# Minibinder design against a Cupriavidus DUF2795 domain-containing protein

Target sequence: MANDKRPQGNPRPDRWDPDALGQALRGLDYPATRGALISTARDNAADDAIVDALMGIPEQNYRNAAEVSEAVARQLGA

Starting binder sequence: SESVAEAVRRLFGGKLSERQIQTLIEQFSQGEPLSDVIREAARKKLSPEETIDALRKAAKEHRGDKASSILLGAAAFALKDALAN

In silico complex, binder last:
Amino acid sequence: MANDKRPQGNPRPDRWDPDALGQALRGLDYPATRGALISTARDNAADDAIVDALMGIPEQNYRNAAEVSEAVARQLGA
Amino acid sequence: SESVAEAVRRLFGGKLSERQIQTLIEQFSQGEPLSDVIREAARKKLSPEETIDALRKAAKEHRGDKASSILLGAAAFALKDALAN
């Protein structure tokens, strides 16, 4: 039998947050490994683009948010 | 015109460690939206807070380009963190 899904006709506004990486990493204690960054971003419901970028950064100890941001920028700029 | 390295050093030399400066230079060199904002901030002699605001404003202006918006917002986040230690 067919699925009984009712369409919800919502216009989809652009979801956008200029502090998306900062919000993704809120509550994180540094230094942090890549695994901790990813785990924290997921716990904070980060956008998939943020999580995907974090999955691509080098495995190392990140000493602070600036180092994480630089690594994310390099990943997205590549 | 002024390089990204010159802009970052003029804006934040004496306020941040050499390691922090190098991290910011690498980040701001990743593309024209980043390099353009930081050079303009240096030219206008913006304060650290004004520079963060300029990056966040630029991120909003690029909201239709998710990658550019994330890059600009990440730079604002990195700068805020670096200045707070």

All structures and outcomes here come from computed predictions, and no affinity was measured.

## Design 1: R63Y

With R63Y in place, the binder appeared to fall far short of the baseline in predicted binding. Binder R63, in a loop, had rested against target W16, and the mutant could not be placed reliably on the target. Tyrosine can also pair with tryptophan, so the loss suggested that arginine's charge or flexible reach mattered. The starting sequence remained the baseline.

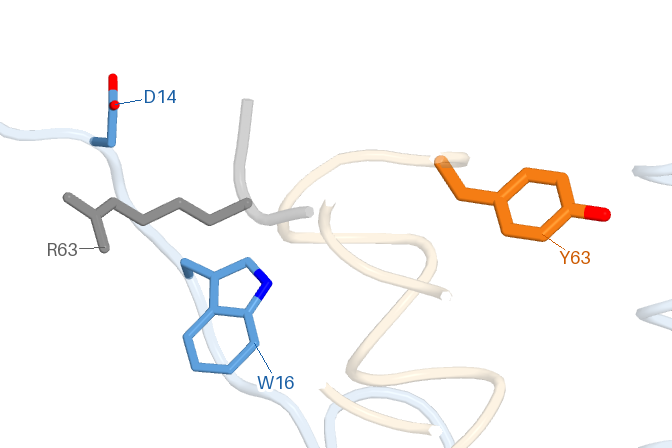
R63Y laid onto the earlier pose near target D14 and W16, with the old side chain gray, the new one orange and target residues blue. Throughout, dashed lines are the polar contacts of just the one model drawn; some don't hold up in repeat predictions, and the text doesn't count them.

## Design 2: Q30K and F77E

With Q30K and F77E in place, predicted binding fell sharply. Binder Q30, in helix 2, had touched target A73 and R74, while F77, in helix 5, had covered target L21, G22 and A65. No dependable complex emerged. A carboxylate on that nonpolar patch and a lysine beside an arginine were both plausible causes. Neither was kept.

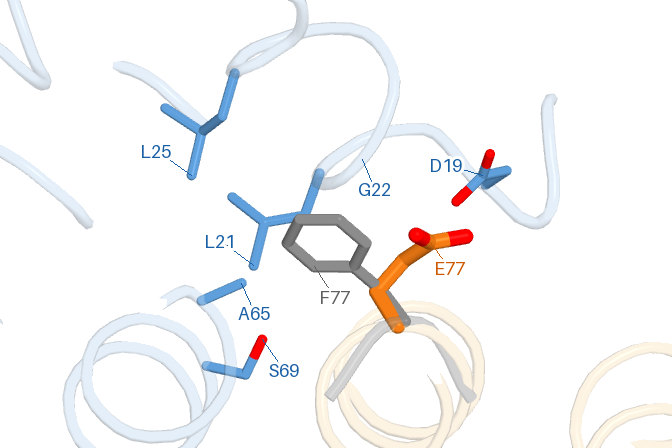
F77E laid onto the earlier pose, facing target L21, G22, L25 and A65.

## Design 3: R56D

When R56D was introduced into the baseline, modelled binding declined steeply. Binder R56, in helix 4, had only grazed target P18 and D19, yet replacing it left the binding mode uncertain. The charge reversal probably turned an attraction to D19 into repulsion. Arginine was retained.

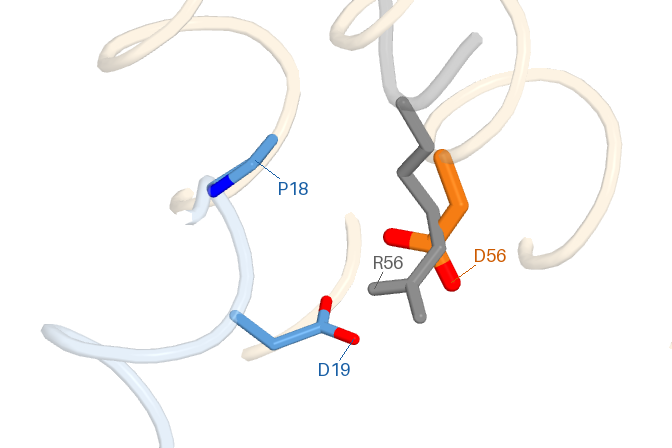
R56D beside target P18 and D19.

## Design 4: R56K and R63K

Introduced into the binder, R56K and R63K gave a predicted affinity that was compromised. Both preserved the positive charge, near target D19 and W16 respectively, but the complex could no longer be modelled with confidence. At one or both sites, arginine's longer reach or flat guanidinium group may have supplied something that lysine lacked. The baseline stood.

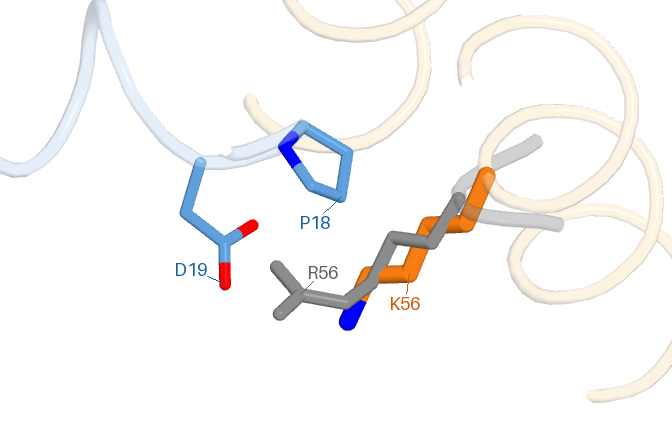
R56K near target P18 and D19.

## Design 5: I70M and D81T

With I70M and D81T in place, the binder was predicted to underperform the baseline badly. In binder helix 5, I70 had nestled against target I50 and L76, and D81 had hydrogen-bonded to the backbone of target A65 and A66. The mutant had no trustworthy pose. Methionine might have fitted less snugly, or threonine might have failed to reach the backbone. Both were dropped.

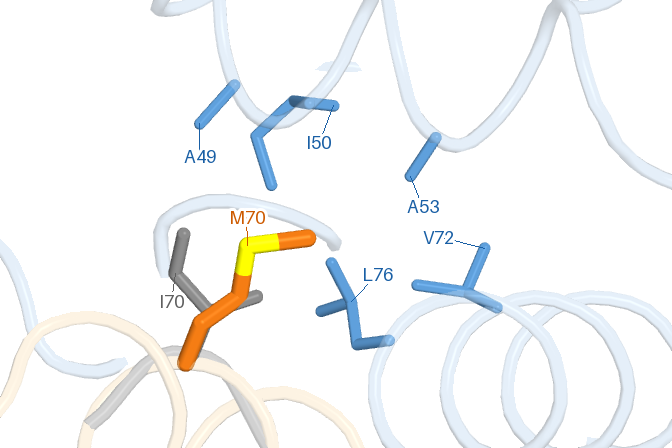
I70M laid onto the earlier pose among target A49, I50, V72 and L76.

## Design 6: Q27S and R63Q

With Q27S and R63Q in place, computed binding fell. Binder Q27, in helix 2, had lain against target S69 and E70 and hydrogen-bonded to the S69 backbone. Serine offered less surface there, while glutamine at binder position 63 removed the positive charge beside target W16. With the pose unresolved, the loss could not be assigned to either, and the baseline was unchanged.

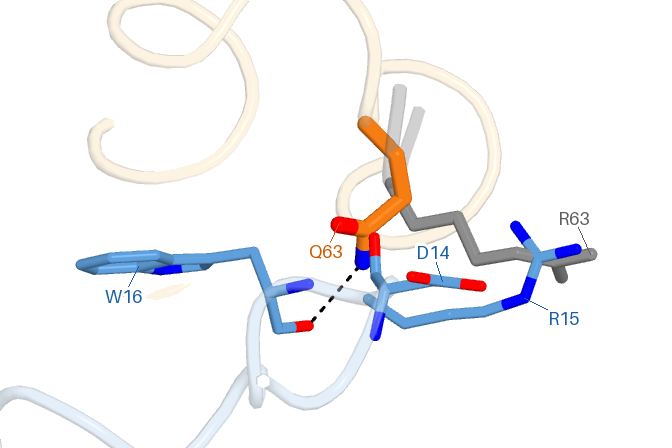
R63Q near target D14, R15 and W16.

## Design 7: S35N and F77D

When S35N and F77D were introduced, predicted binding declined greatly, and no convincing complex formed. Binder S35, in helix 3, had made no lasting contact with the target, so F77D was the likelier cause. Like the glutamate in design 2, it replaced a ring with a charge over target L21, G22 and A65. The pair was discarded.

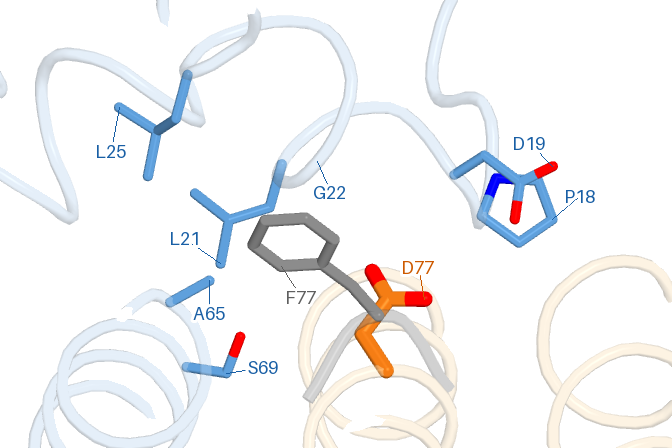
F77D facing target L21, G22, L25 and A65.

## Design 8: K60R and K66E

Together, K60R and K66E gave a severely compromised predicted affinity. Binder K60, in helix 4, had leaned on target W16 and P18, and K66, in helix 5, had formed a salt bridge with target D47. The mutant's placement was unreliable. Replacing that bridge with two like charges was the readier explanation, although K60R was not tested alone. Both lysines stayed.

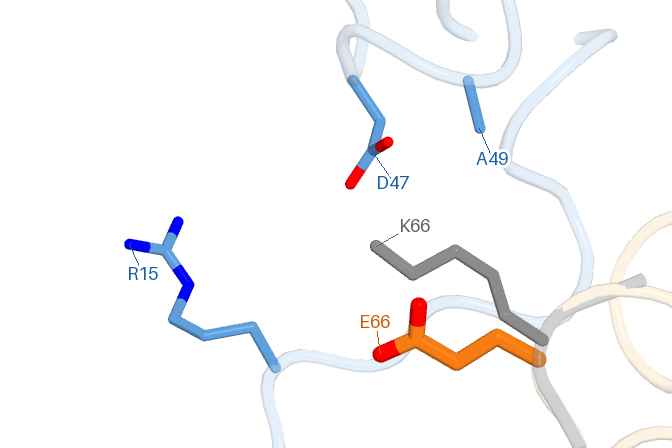
K66E laid onto the earlier pose near target R15, D47 and A49.

## Design 9: L71M and G73N

With L71M and G73N in place, the modelled binder appeared much weaker than the baseline and had no well-defined pose. In binder helix 5, L71 had met target A73 and L76, and G73 had just brushed target P18. Adding a side chain in place of glycine may have crowded the target loop, though methionine could also have contributed. Neither was carried forward.

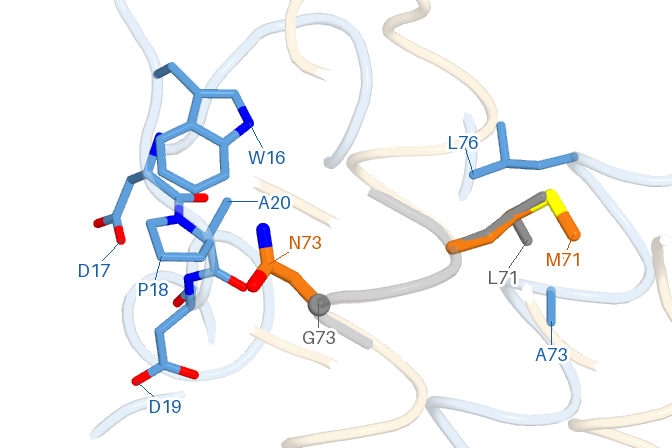
L71M and G73N laid onto the earlier pose, with target P18, D19, A73 and L76.

## Design 10: Q27L and S35A

With Q27L and S35A in place, predicted binding rose sharply. Binder L27 gave up glutamine's hydrogen bond to the target S69 backbone but still lay against S69 and E70. Leucine may have covered that stretch of helix at a lower cost in shed water. Binder A35 stayed clear of the target, although alanine could have stabilized helix 3. The two effects were not separated, and the double mutant became the baseline.

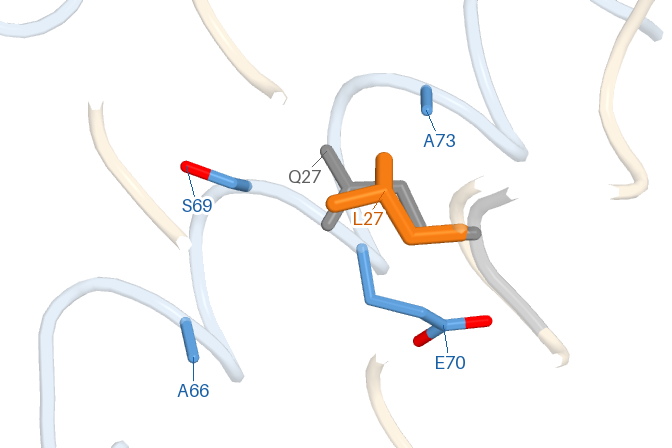
Q27L against target A66, S69, E70 and A73.

## Design 11: R56H and D81A

When R56H and D81A were introduced into the new baseline, computed binding declined heavily. Binder H56 touched target P18 as arginine had, but would have been mostly uncharged. Binder A81 lost aspartate's hydrogen bond to the target A65 backbone and scarcely reached that residue. A new salt bridge from binder K80 to target D19 evidently did not compensate. Both mutations were rejected.

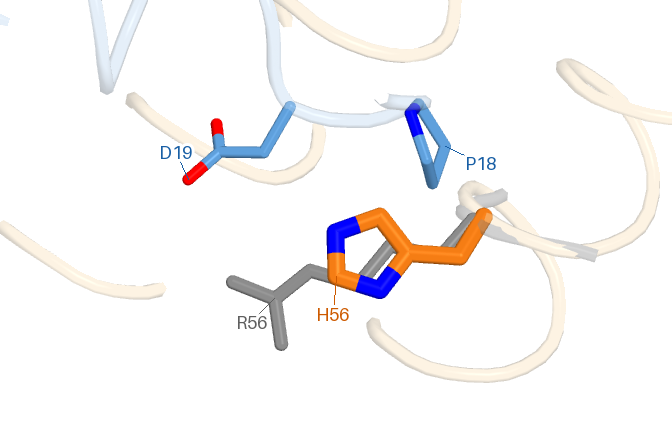
R56H beside target P18 and D19.

## Design 12: A59I

Introduced alone, A59I gave a predicted affinity that was greatly reduced. In binder helix 4, isoleucine touched target P18 as alanine had, but other contacts disappeared: binder K60 left P18, binder S69 lost its hydrogen bond to target W16, and binder I70 left target I50. Binder K80 gained a salt bridge to target D19. The branched, nonpolar side chain may have nudged the partners out of register. The baseline was kept.

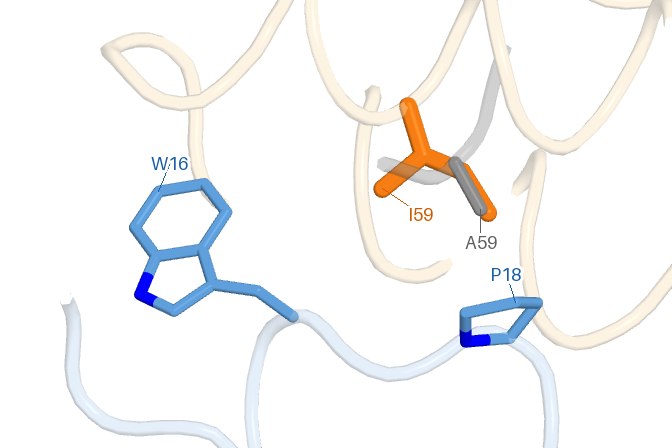
A59I next to target W16 and P18.

## Design 13: L71A

With L71A in place, the binder was predicted to outbind the baseline. Binder A71 still touched target A73 but no longer reached L76, and binder D81 lost its hydrogen bond to the target A65 backbone. These lost contacts did not explain the gain. Possibly a smaller side chain let helix 5 settle more comfortably against the target. L71A joined the baseline.

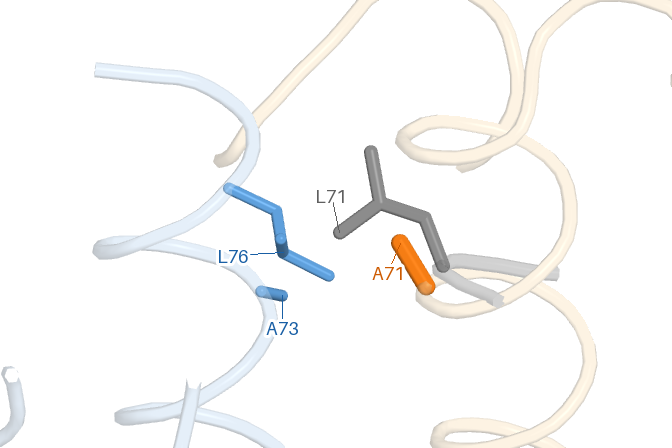
L71A opposite target A73 and L76.

## Design 14: R56A and G73D

With R56A and G73D in place, modelled binding fell steeply. In the current baseline, binder R56 formed a salt bridge with target D19, which alanine lost while still touching P18. Binder D73 gained hydrogen bonds to the backbone of target D19, A20 and L21. Elsewhere, binder K66 reached target W16 and binder K80 paired with D19, while binder A59 left P18. The lost arginine, or the cost of burying an acid beside D19, may have outweighed the additions. Neither mutation was kept.

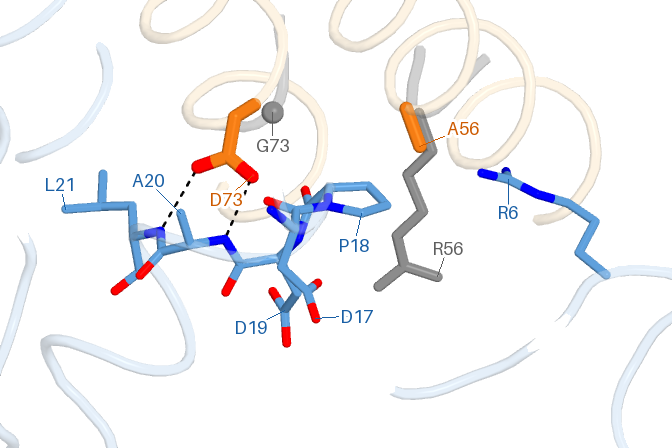
G73D and R56A around target P18, D19, A20 and L21.

## Design 15: Q30W and A74S

When Q30W and A74S were introduced, predicted binding declined by a wide margin. Binder W30 gave up glutamine's hydrogen bond to target E70 and its contact with R74. It instead bonded to the target A73 backbone and spread onto L76 and G77, while binder A71 lost touch with A73. Binder S74, in helix 5, kept alanine's contacts with target L21 and S69 but brought a hydroxyl beside the leucine. Either the added bulk or the added polarity could have been costly, and both were dropped.

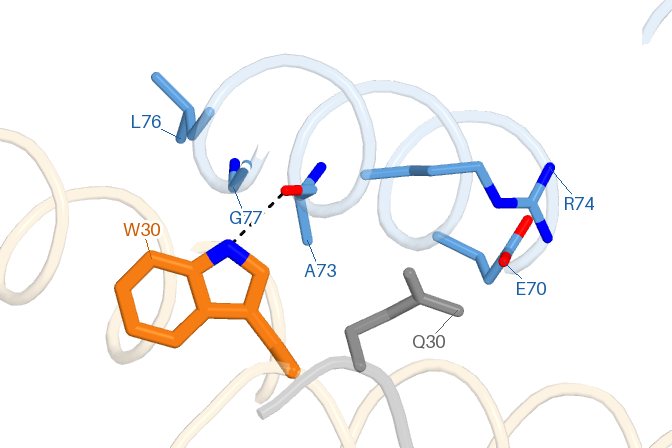
Q30W among target E70, A73, R74, L76 and G77.

## Design 16: Q30E and I70Y

The combination of Q30E and I70Y gave a far poorer predicted affinity. Binder E30 formed a salt bridge with target R74, but traded the hydrogen bond to target E70 for a close pairing of like charges. Binder Y70 kept isoleucine's contacts with target A49, I50 and L76, added W16 and A20, and hydrogen-bonded to D47. Binder A59 lost target P18. Repulsion or an oversized ring may have outweighed the new contacts. The baseline stayed as it was.

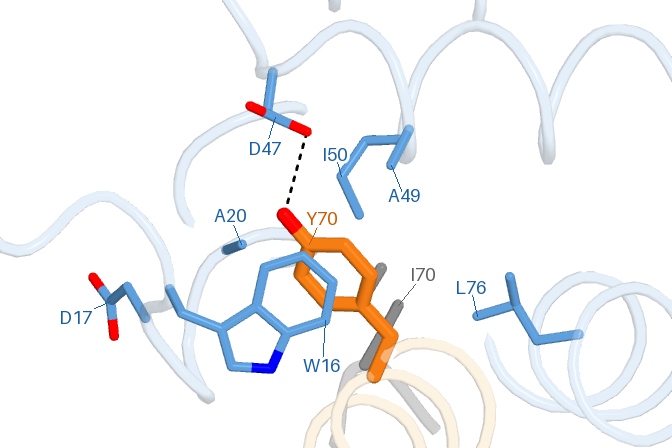
I70Y surrounded by target W16, A20, D47, A49, I50 and L76.

## Design 17: A59E and F77Y

With A59E and F77Y in place, the binder appeared to surpass the baseline in predicted binding. Binder E59 kept the target P18 contact, lay against W16, and hydrogen-bonded to W16 and the backbone of D19 and A20. Unlike isoleucine, it could accept bonds from the exposed amides where a target helix begins. Binder Y77 still covered target L21, G22 and A65, reached L25, and hydrogen-bonded to Y30. Binder R63 and K66 also gained contacts with target D14 and W16, respectively. Neither mutation was isolated, and both were kept.

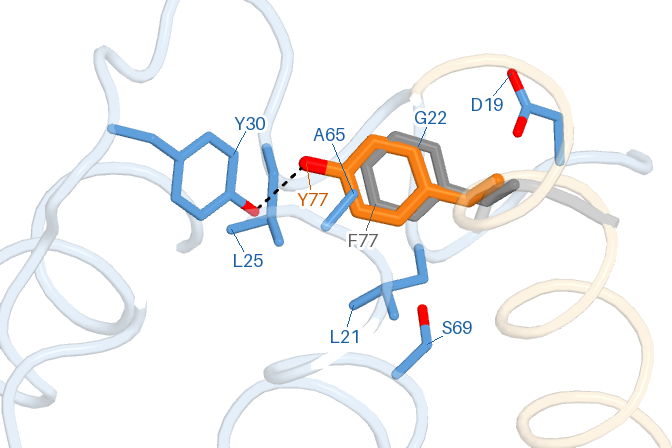
F77Y with target L21, G22, L25, Y30 and A65.

## What the predictions favor

Design 17 was the best overall, carrying Q27L, S35A, A59E, L71A and F77Y. It had a confidently modelled interface and was predicted to bind far better than the starting binder.

Final binder sequence: SESVAEAVRRLFGGKLSERQIQTLIELFSQGEPLADVIREAARKKLSPEETIDALRKAEKEHRGDKASSIALGAAAYALKDALAN

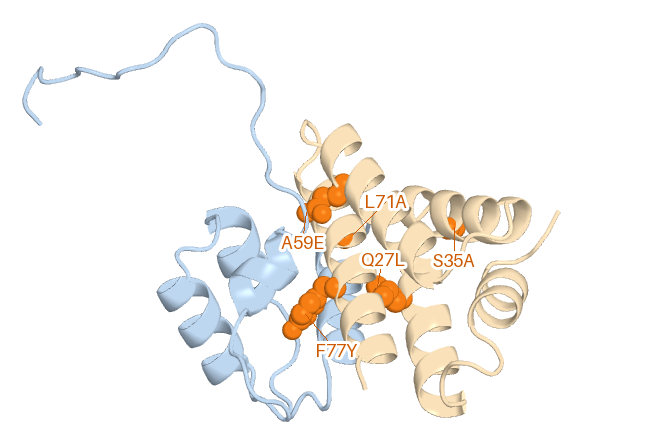
The final complex, with the target pale blue, the binder pale orange and side chains changed from the start as orange spheres.

Binder helix 5 carried much of the interface. The predictions favored isoleucine at 70 against target A49, I50 and L76, small residues at 71, 73 and 74, and an aromatic ring at 77 over target L21 and G22, where tyrosine could also reach Y30. Aspartate at 81 stayed beside target A65. On binder helix 2, the preferred combination was leucine at 27 against target S69 and E70, and neutral glutamine at 30 by target R74.

Around the target's W16 loop and nearby acids, the predictions favored binder R56 by D19, R63 by D14 and W16, K66 by D47, and a hydrogen-bond acceptor such as glutamate at 59. They argued most directly against aspartate at 56, isoleucine at 59 and tyrosine at 63. Paired mutations also cautioned against acids at 66 or 77 and added bulk at 30, 70 or 73. Extra contacts alone were a poor guide to predicted binding.